Designing a minibinder against a 5'-nucleotidase from Eubacteriales

Target sequence: MKKLVIFGFDGTLADTAPGILYCFNTTAVAMGYEPVEHSALYGVIGTPLEYGFKTLFNMSDDEIEYAVKNYSKLYSQKGKEMFTVYDGIYDALRELKKSGFKLAIATQKHRMFTTDMLENYDAADVFDAVCATDVGTNLTKSHLLLQACEQTGVSVEESVLVGDGTIEANGAEEIGMDFLAVLYGWGFRTKEETEKYKCSGIVAAPAEIVPRVLAL

Starting binder sequence: GRSETLTFRKDSEEDLEAFLLEVMGAVEEAAEELGMSEREARKKMLKVGFAIFDLLDDDDDDVATATITVTDDDDDDDESYTFTITLRR

Predicted structure:
Amino acid sequence: MKKLVIFGFDGTLADTAPGILYCFNTTAVAMGYEPVEHSALYGVIGTPLEYGFKTLFNMSDDEIEYAVKNYSKLYSQKGKEMFTVYDGIYDALRELKKSGFKLAIATQKHRMFTTDMLENYDAADVFDAVCATDVGTNLTKSHLLLQACEQTGVSVEESVLVGDGTIEANGAEEIGMDFLAVLYGWGFRTKEETEKYKCSGIVAAPAEIVPRVLAL
Amino acid sequence: GRSETLTFRKDSEEDLEAFLLEVMGAVEEAAEELGMSEREARKKMLKVGFAIFDLLDDDDDDVATATITVTDDDDDDDESYTFTITLRR
């Protein structure tokens, strides 16, 4: 029986693509690259920035080091404010809380940005733990998931991760945590894409989160 | 040579990405008109990018300005383009 539901942020709790695209393209254009279209972000949102710059623009390692610094500056100045909340996600979060679940966020986004975004997130009060990376560290998804378990006092076996991408799937598998793959974000878009990964179920829309969690 | 001033207003609704595209397009066009190689043109575009991000770091000034000159090092006819990049609060 599950007691803790852990969420990824980008592509799961919020559509953060507008801010991420702004930061990638503004950085890339300042470095002489052509901007990419919104659709190029599939499979990139929620991954490390270095992977994104390599994948989207084929930058060299030296260029990527510089690009990441400028991306972070732009994100801090403006990008962190450029997101929308998926329809139905607030209702799902409140229903889980009313049902007695503990709720947590596990994100590779820096803590300060996560905290700032949550100030404008209407359901922010439902989260019992917010696990994010810190300046100077790049915590793995599995590390953040273990932190969420520790902070809430709930075991890995009694926990489930809800996330949209391969980073989440791999992180959950590494520690033996159940994983629900959402198809409405920026990672997985079809059930077929999830079949290479160990998933405990799929979620096609935020309204399906609660019934899927209860069925575990 | 020729000169051009390009201005971005930080406190307006202006889009920094669009401004950068305008600047980089102008630099690339100047490099092409001067007959510069693709490699040399890219070097100039990187210098422009560095200059613009340096200006963005200067939050204390109402106006910050950088001047970038595009010229072909192998050309002795003294053709050049000068870009004045201004960031304004």

All structures and binding outcomes described here are computational predictions, and none has been measured in an experiment.

What happens if the starting design, which serves as the first parent, takes the mutation S12G? Ser12 lies in a binder loop and has no consistent contact with the target. The mutation is predicted to be neutral. Gly12 makes no lasting contact either, so removing the side chain probably costs the interface nothing. The parent is unchanged.

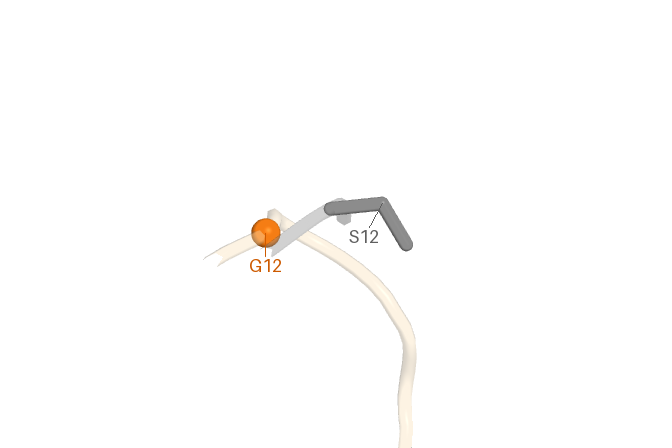
S12G is shown with the old side chain in gray and the new residue in orange, while target residues, blue in these close-ups, are too distant to appear. Dashes in these pictures mark polar contacts in a single prediction; a bond that most other predictions lack is treated as absent in the text.

How does M24K fare, given that Met24, in the binder's first helix, rests against the target's Val29 and Ala30? The result is a large predicted gain. Lys24 still touches Val29, but now lies along the target's loop residues Gly32 and Tyr33 and forms a salt bridge with Glu34. Meanwhile, the binder's Met45 picks up a contact with Ala30. Lysine probably suits this spot because its hydrocarbon stem can pack much as methionine does while its positive tip reaches an acidic partner. This variant becomes the parent.

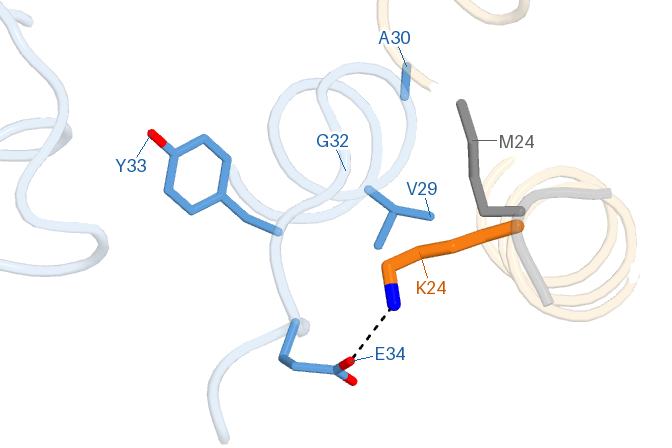
M24K is shown with the target's Val29, Ala30, Gly32, Tyr33 and Glu34.

Gly49, in the binder's second helix, only grazes the target's Ala30, so what does G49Y do? It is predicted to be severely deleterious. The variant cannot be placed on the target with confidence, which leaves no reliable contacts to interpret. One plausible explanation is that glycine lets this helix lie close to the target, leaving too little room for an aromatic ring. Gly49 stays.

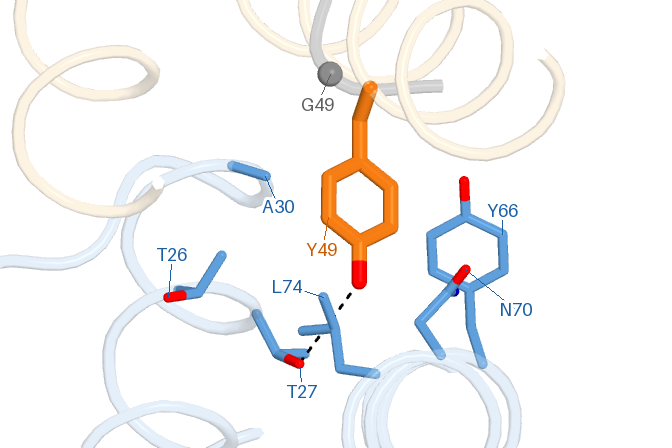
G49Y is shown near the target's Thr26, Thr27, Ala30, Tyr66, Asn70 and Leu74.

What is the effect of L21E, where the first-helix residue Leu21 sits against the target's Val29 and Pro35? This mutation is expected to hurt a great deal. Glu21 keeps the contact with Val29 but loses Pro35. Both of these target side chains are nonpolar, so the likely problem is that a well-matched leucine gives way to a carboxylate, which is costly to shield from water. The parent keeps Leu21.

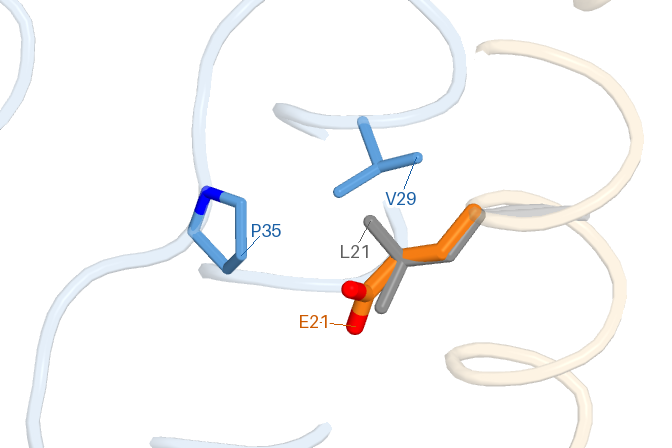
L21E is shown beside the target's Val29 and Pro35.

Lys24 touches the target's Val29, Gly32 and Tyr33 and pairs with Glu34; how does K24Y compare? A large loss is predicted, and no dependable bound arrangement emerges for the variant. Tyrosine has no positive charge to offer Glu34, and its rigid ring may fit poorly where a flexible chain lay, though there is no trustworthy structure to check this against. Lys24 is retained.

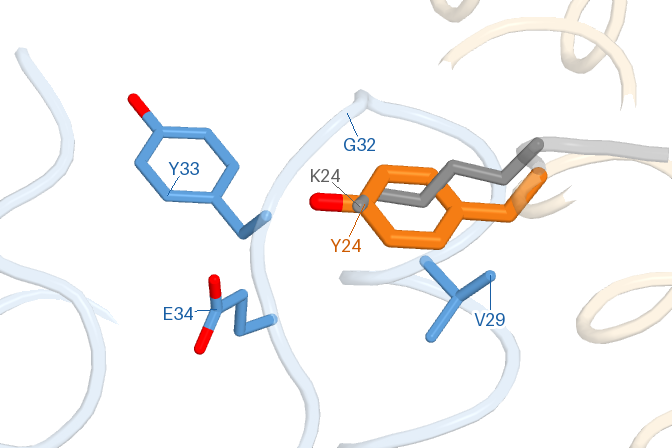
K24Y is shown with the target's Val29, Gly32, Tyr33 and Glu34.

What follows from L46S, which changes a second-helix leucine in contact with the target's Met31? The mutation is predicted to be beneficial. Ser46 touches Met31 just as leucine does, so the contacts do not explain the gain. A smaller side chain might let the helix settle more comfortably against the target, but that is conjecture. The variant, carrying M24K and L46S, is the new parent.

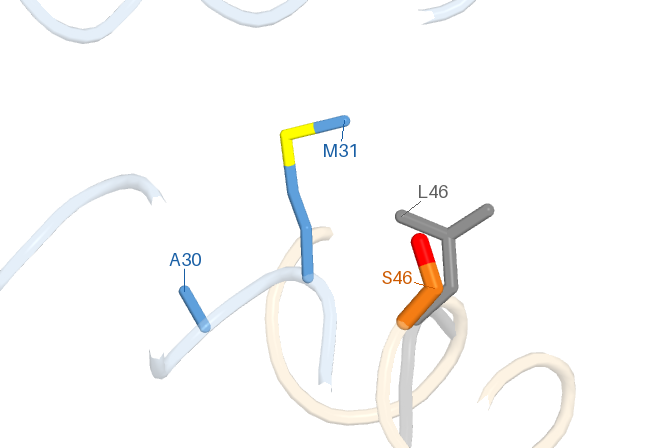
L46S is shown next to the target's Ala30 and Met31.

Does it matter if Leu16, which leans on the target's Thr26 from the first helix, is exchanged for its isomer in L16I? It does: the exchange is expected to hurt. Ile16 touches the target's Tyr22 instead of Thr26. The binder's Phe50 gains a contact with Met31, but its Glu17 loses Thr26 and its Lys24 loses Val29. Isoleucine branches closer to the backbone than leucine, and that difference in shape may shift how the whole helix lies. Leu16 remains in the parent.

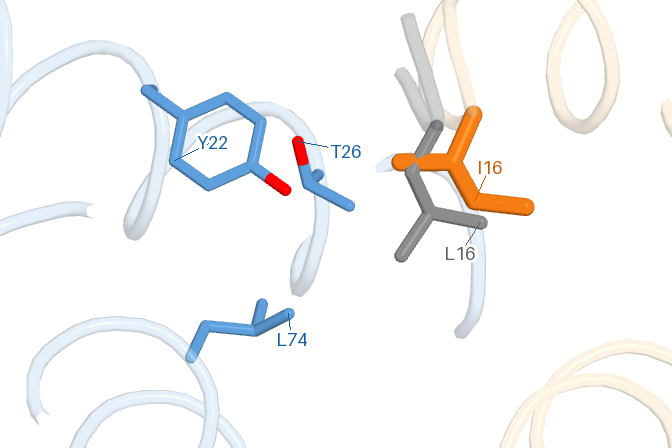
L16I is shown among the target's Tyr22, Thr26 and Leu74.

Glu17, also in the first helix, lies against the target's Asn25 and Thr26, so what comes of E17L? This variant is predicted to be advantageous. Leu17 keeps Asn25 and trades Thr26 for Val29, a residue that the binder's Leu21 also touches. The glutamate has no salt bridge to give up, and leucine probably extends the nonpolar cover over Val29. E17L joins M24K and L46S in the parent.

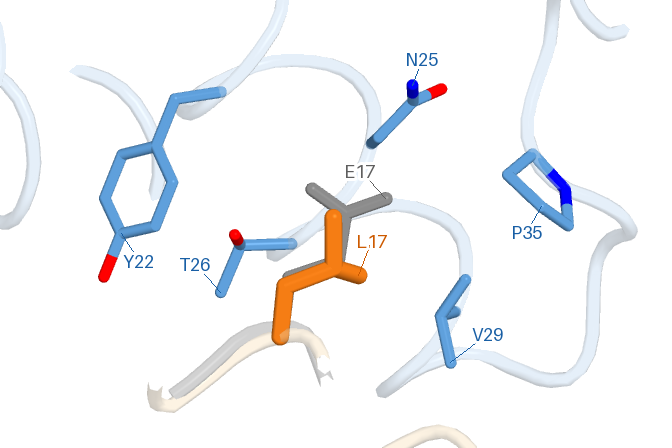
E17L is shown with the target's Tyr22, Asn25, Thr26, Val29 and Pro35.

How does K24P play out, with proline replacing the lysine that runs past the target's Val29, Gly32 and Tyr33 to Glu34? It is predicted to be highly damaging, and the way this variant would sit on the target is left uncertain. Proline can neither reach Glu34 nor complement its charge. It also lacks the backbone amide hydrogen used in helical hydrogen bonding, so it may distort the first helix. The parent stands.

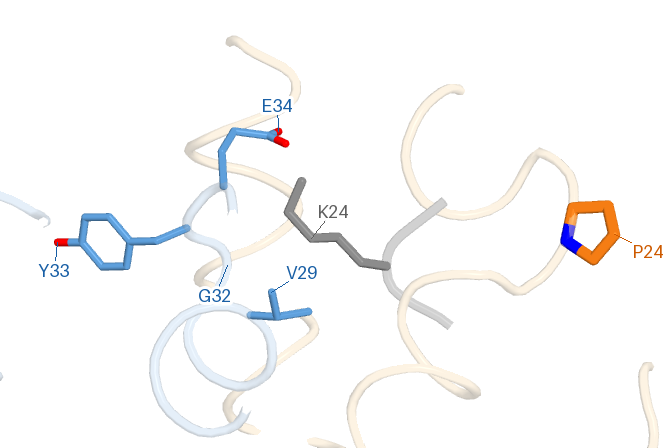
The K24P variant is overlaid on the parent's pose, with the target's Val29, Gly32, Tyr33 and Glu34.

What about I52V, at a second-helix position that has no persistent contact with the target? The prediction is that it is tolerated, with no clear gain or loss. Val52 also stays off the target, and although the binder's Leu20 loses its contact with Thr26, the outcome hardly moves. Trimming a little from a side chain outside the interface seems to matter little. The mutation is not carried forward.

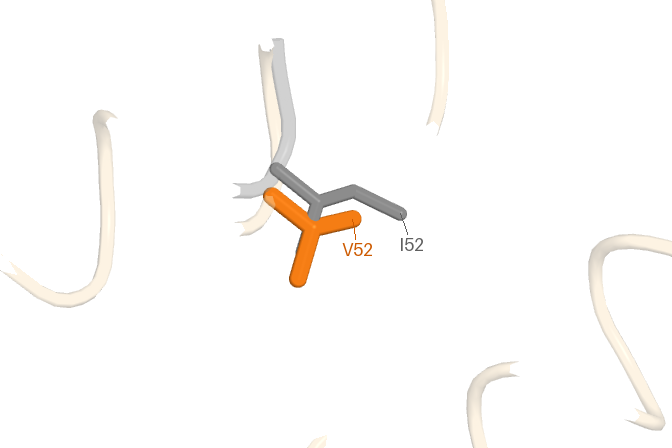
I52V is shown with no target residue near enough to be drawn.

Gly25 follows Lys24 in the first helix and has no regular partner on the target; what does G25A bring? The expected effect is negligible. Ala25 finds no partner either, though the binder's Phe50 gains a contact with Met31. Alanine generally favors a helix more than glycine does, but any such benefit does not show in the predicted binding. The parent keeps Gly25.

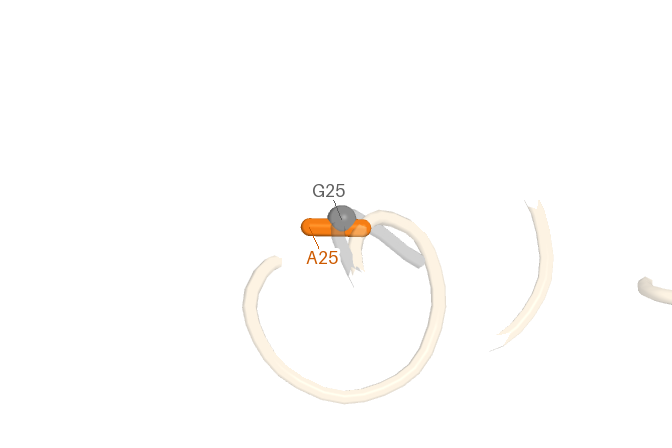
G25A is shown without target residues, as none lies close enough.

Is anything changed by F8Y, in the binder's first strand, where Phe8 makes no sustained contact with the target? This mutation is predicted to be neutral. Tyr8 likewise does not engage the target, so its added hydroxyl presumably has nothing to offer the interface. Phe8 is kept.

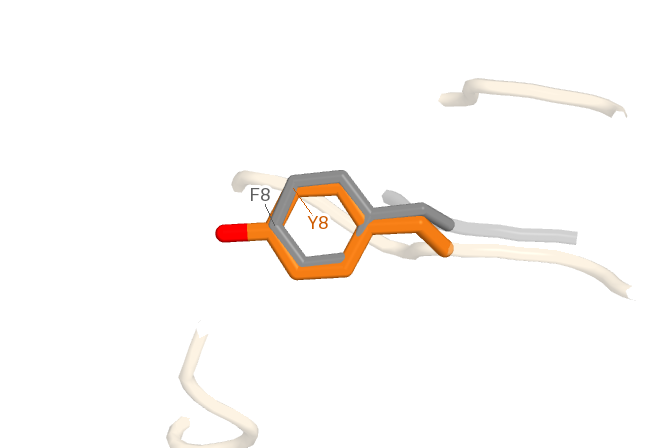
F8Y is shown with no target residue within drawing range.

Asp57, in the second helix, forms a salt bridge with the target's Lys73, so how does D57Y turn out? The outcome is a predicted loss. Tyr57 lies against the target's Leu74 and Gln77, while the binder's Asp58 takes over the pairing with Lys73. Elsewhere on the binder, Leu17 gains Thr26, Phe50 gains Met31 and Leu20 loses Thr26. The new packing and the substitute salt bridge apparently fail to make up for the original charge pair, a reminder that added contacts need not mean a better fit. Asp57 stays.

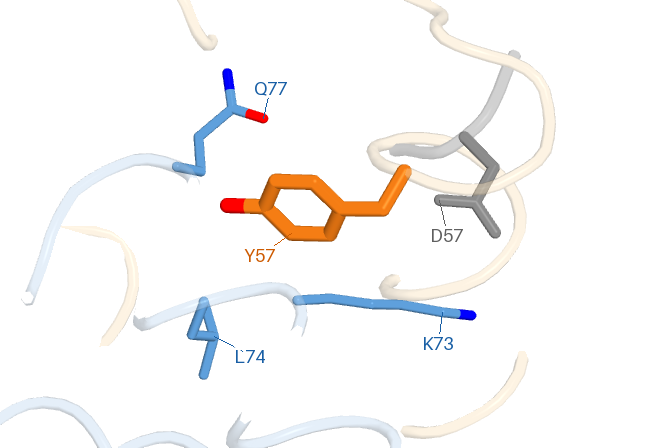
D57Y is shown with the target's Lys73, Leu74 and Gln77.

What results from K24E, which reverses the charge of the residue that touches the target's Val29, Gly32 and Tyr33 and bridges to Glu34? The reversal is predicted to be strongly deleterious. Glu24 holds on to Val29 but loses Gly32 and Tyr33, and its negative charge sits close to that of Glu34. The binder's Leu20 also loses Thr26. Attraction has most likely turned into repulsion, and the variant is set aside.

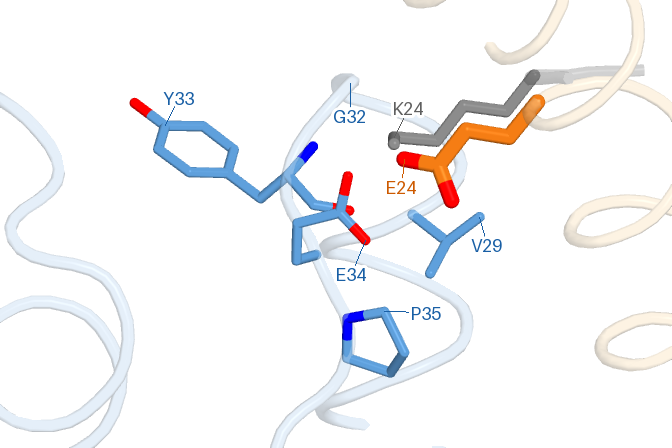
K24E is shown with the target's Val29, Gly32, Tyr33, Glu34 and Pro35.

How does K24Y behave in a parent that now includes L46S and E17L, with Lys24 still contacting the target's Val29, Gly32, Tyr33 and Glu34? Once again it is expected to hurt badly. This time there are contacts to examine: Tyr24 rests against Glu34 without a salt bridge and loses the other partners, while the binder's Met45 loses Ala30. Merely touching Glu34 appears to be insufficient. Lysine, the only positively charged residue tried here, is predicted to do far better than methionine, tyrosine, proline or glutamate, and it remains in place.

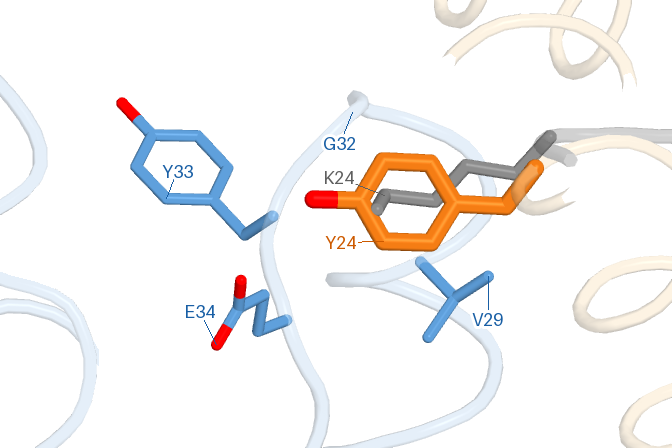
K24Y in the updated parent is shown with the target's Val29, Gly32, Tyr33 and Glu34.

The best design overall carries M24K, L46S and E17L. It has a confidently modelled interface and a large predicted gain over the start. Its sequence is: GRSETLTFRKDSEEDLLAFLLEVKGAVEEAAEELGMSEREARKKMSKVGFAIFDLLDDDDDDVATATITVTDDDDDDDESYTFTITLRR

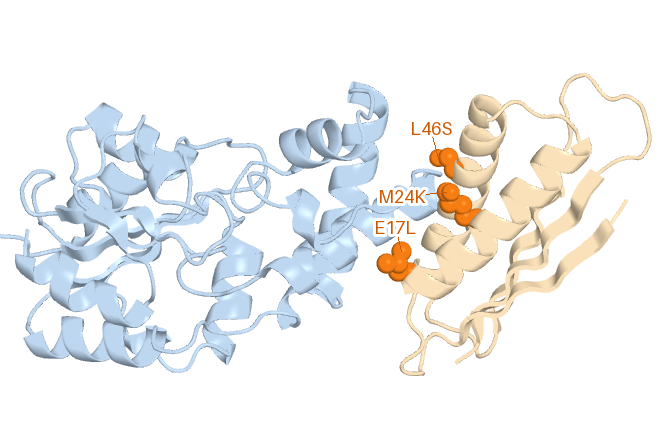
The final complex is shown with the target in pale blue, the binder in pale orange and the side chains that differ from the start as orange spheres.

For this target, the predictions favor a binder that covers the helical surface from Asn25 to Met31 with mostly nonpolar side chains and matches the charges on either side. In the binder's first helix, that means leucine at 16 against Thr26, at 17 against Asn25 and Val29, and at 21 against Val29 and Pro35. Above all, it means a long, positive side chain at 24, where lysine reaches Glu34. In the second helix, the predictions prefer serine to leucine at 46, glycine to tyrosine at 49, and aspartate to tyrosine at 57, opposite the target's Lys73.

Other binder residues contribute contacts but are untested: Leu20 with Thr26 and Ala30, Arg42 with Gly32 and Tyr33, Met45 with Ala30 and Gly32, Phe50 with Tyr66, and Phe53 with Ala30, Asn70 and Leu74. The binder's Glu28 sits near the like-charged Glu34, with unknown effect. Modest changes at positions 8, 12, 25 and 52, which do not contact the target, make little predicted difference. The predictions argue against isoleucine at 16, a negative charge at 21 or 24, tyrosine or proline at 24, bulk at 49, and trading the salt bridge at 57 for aromatic packing.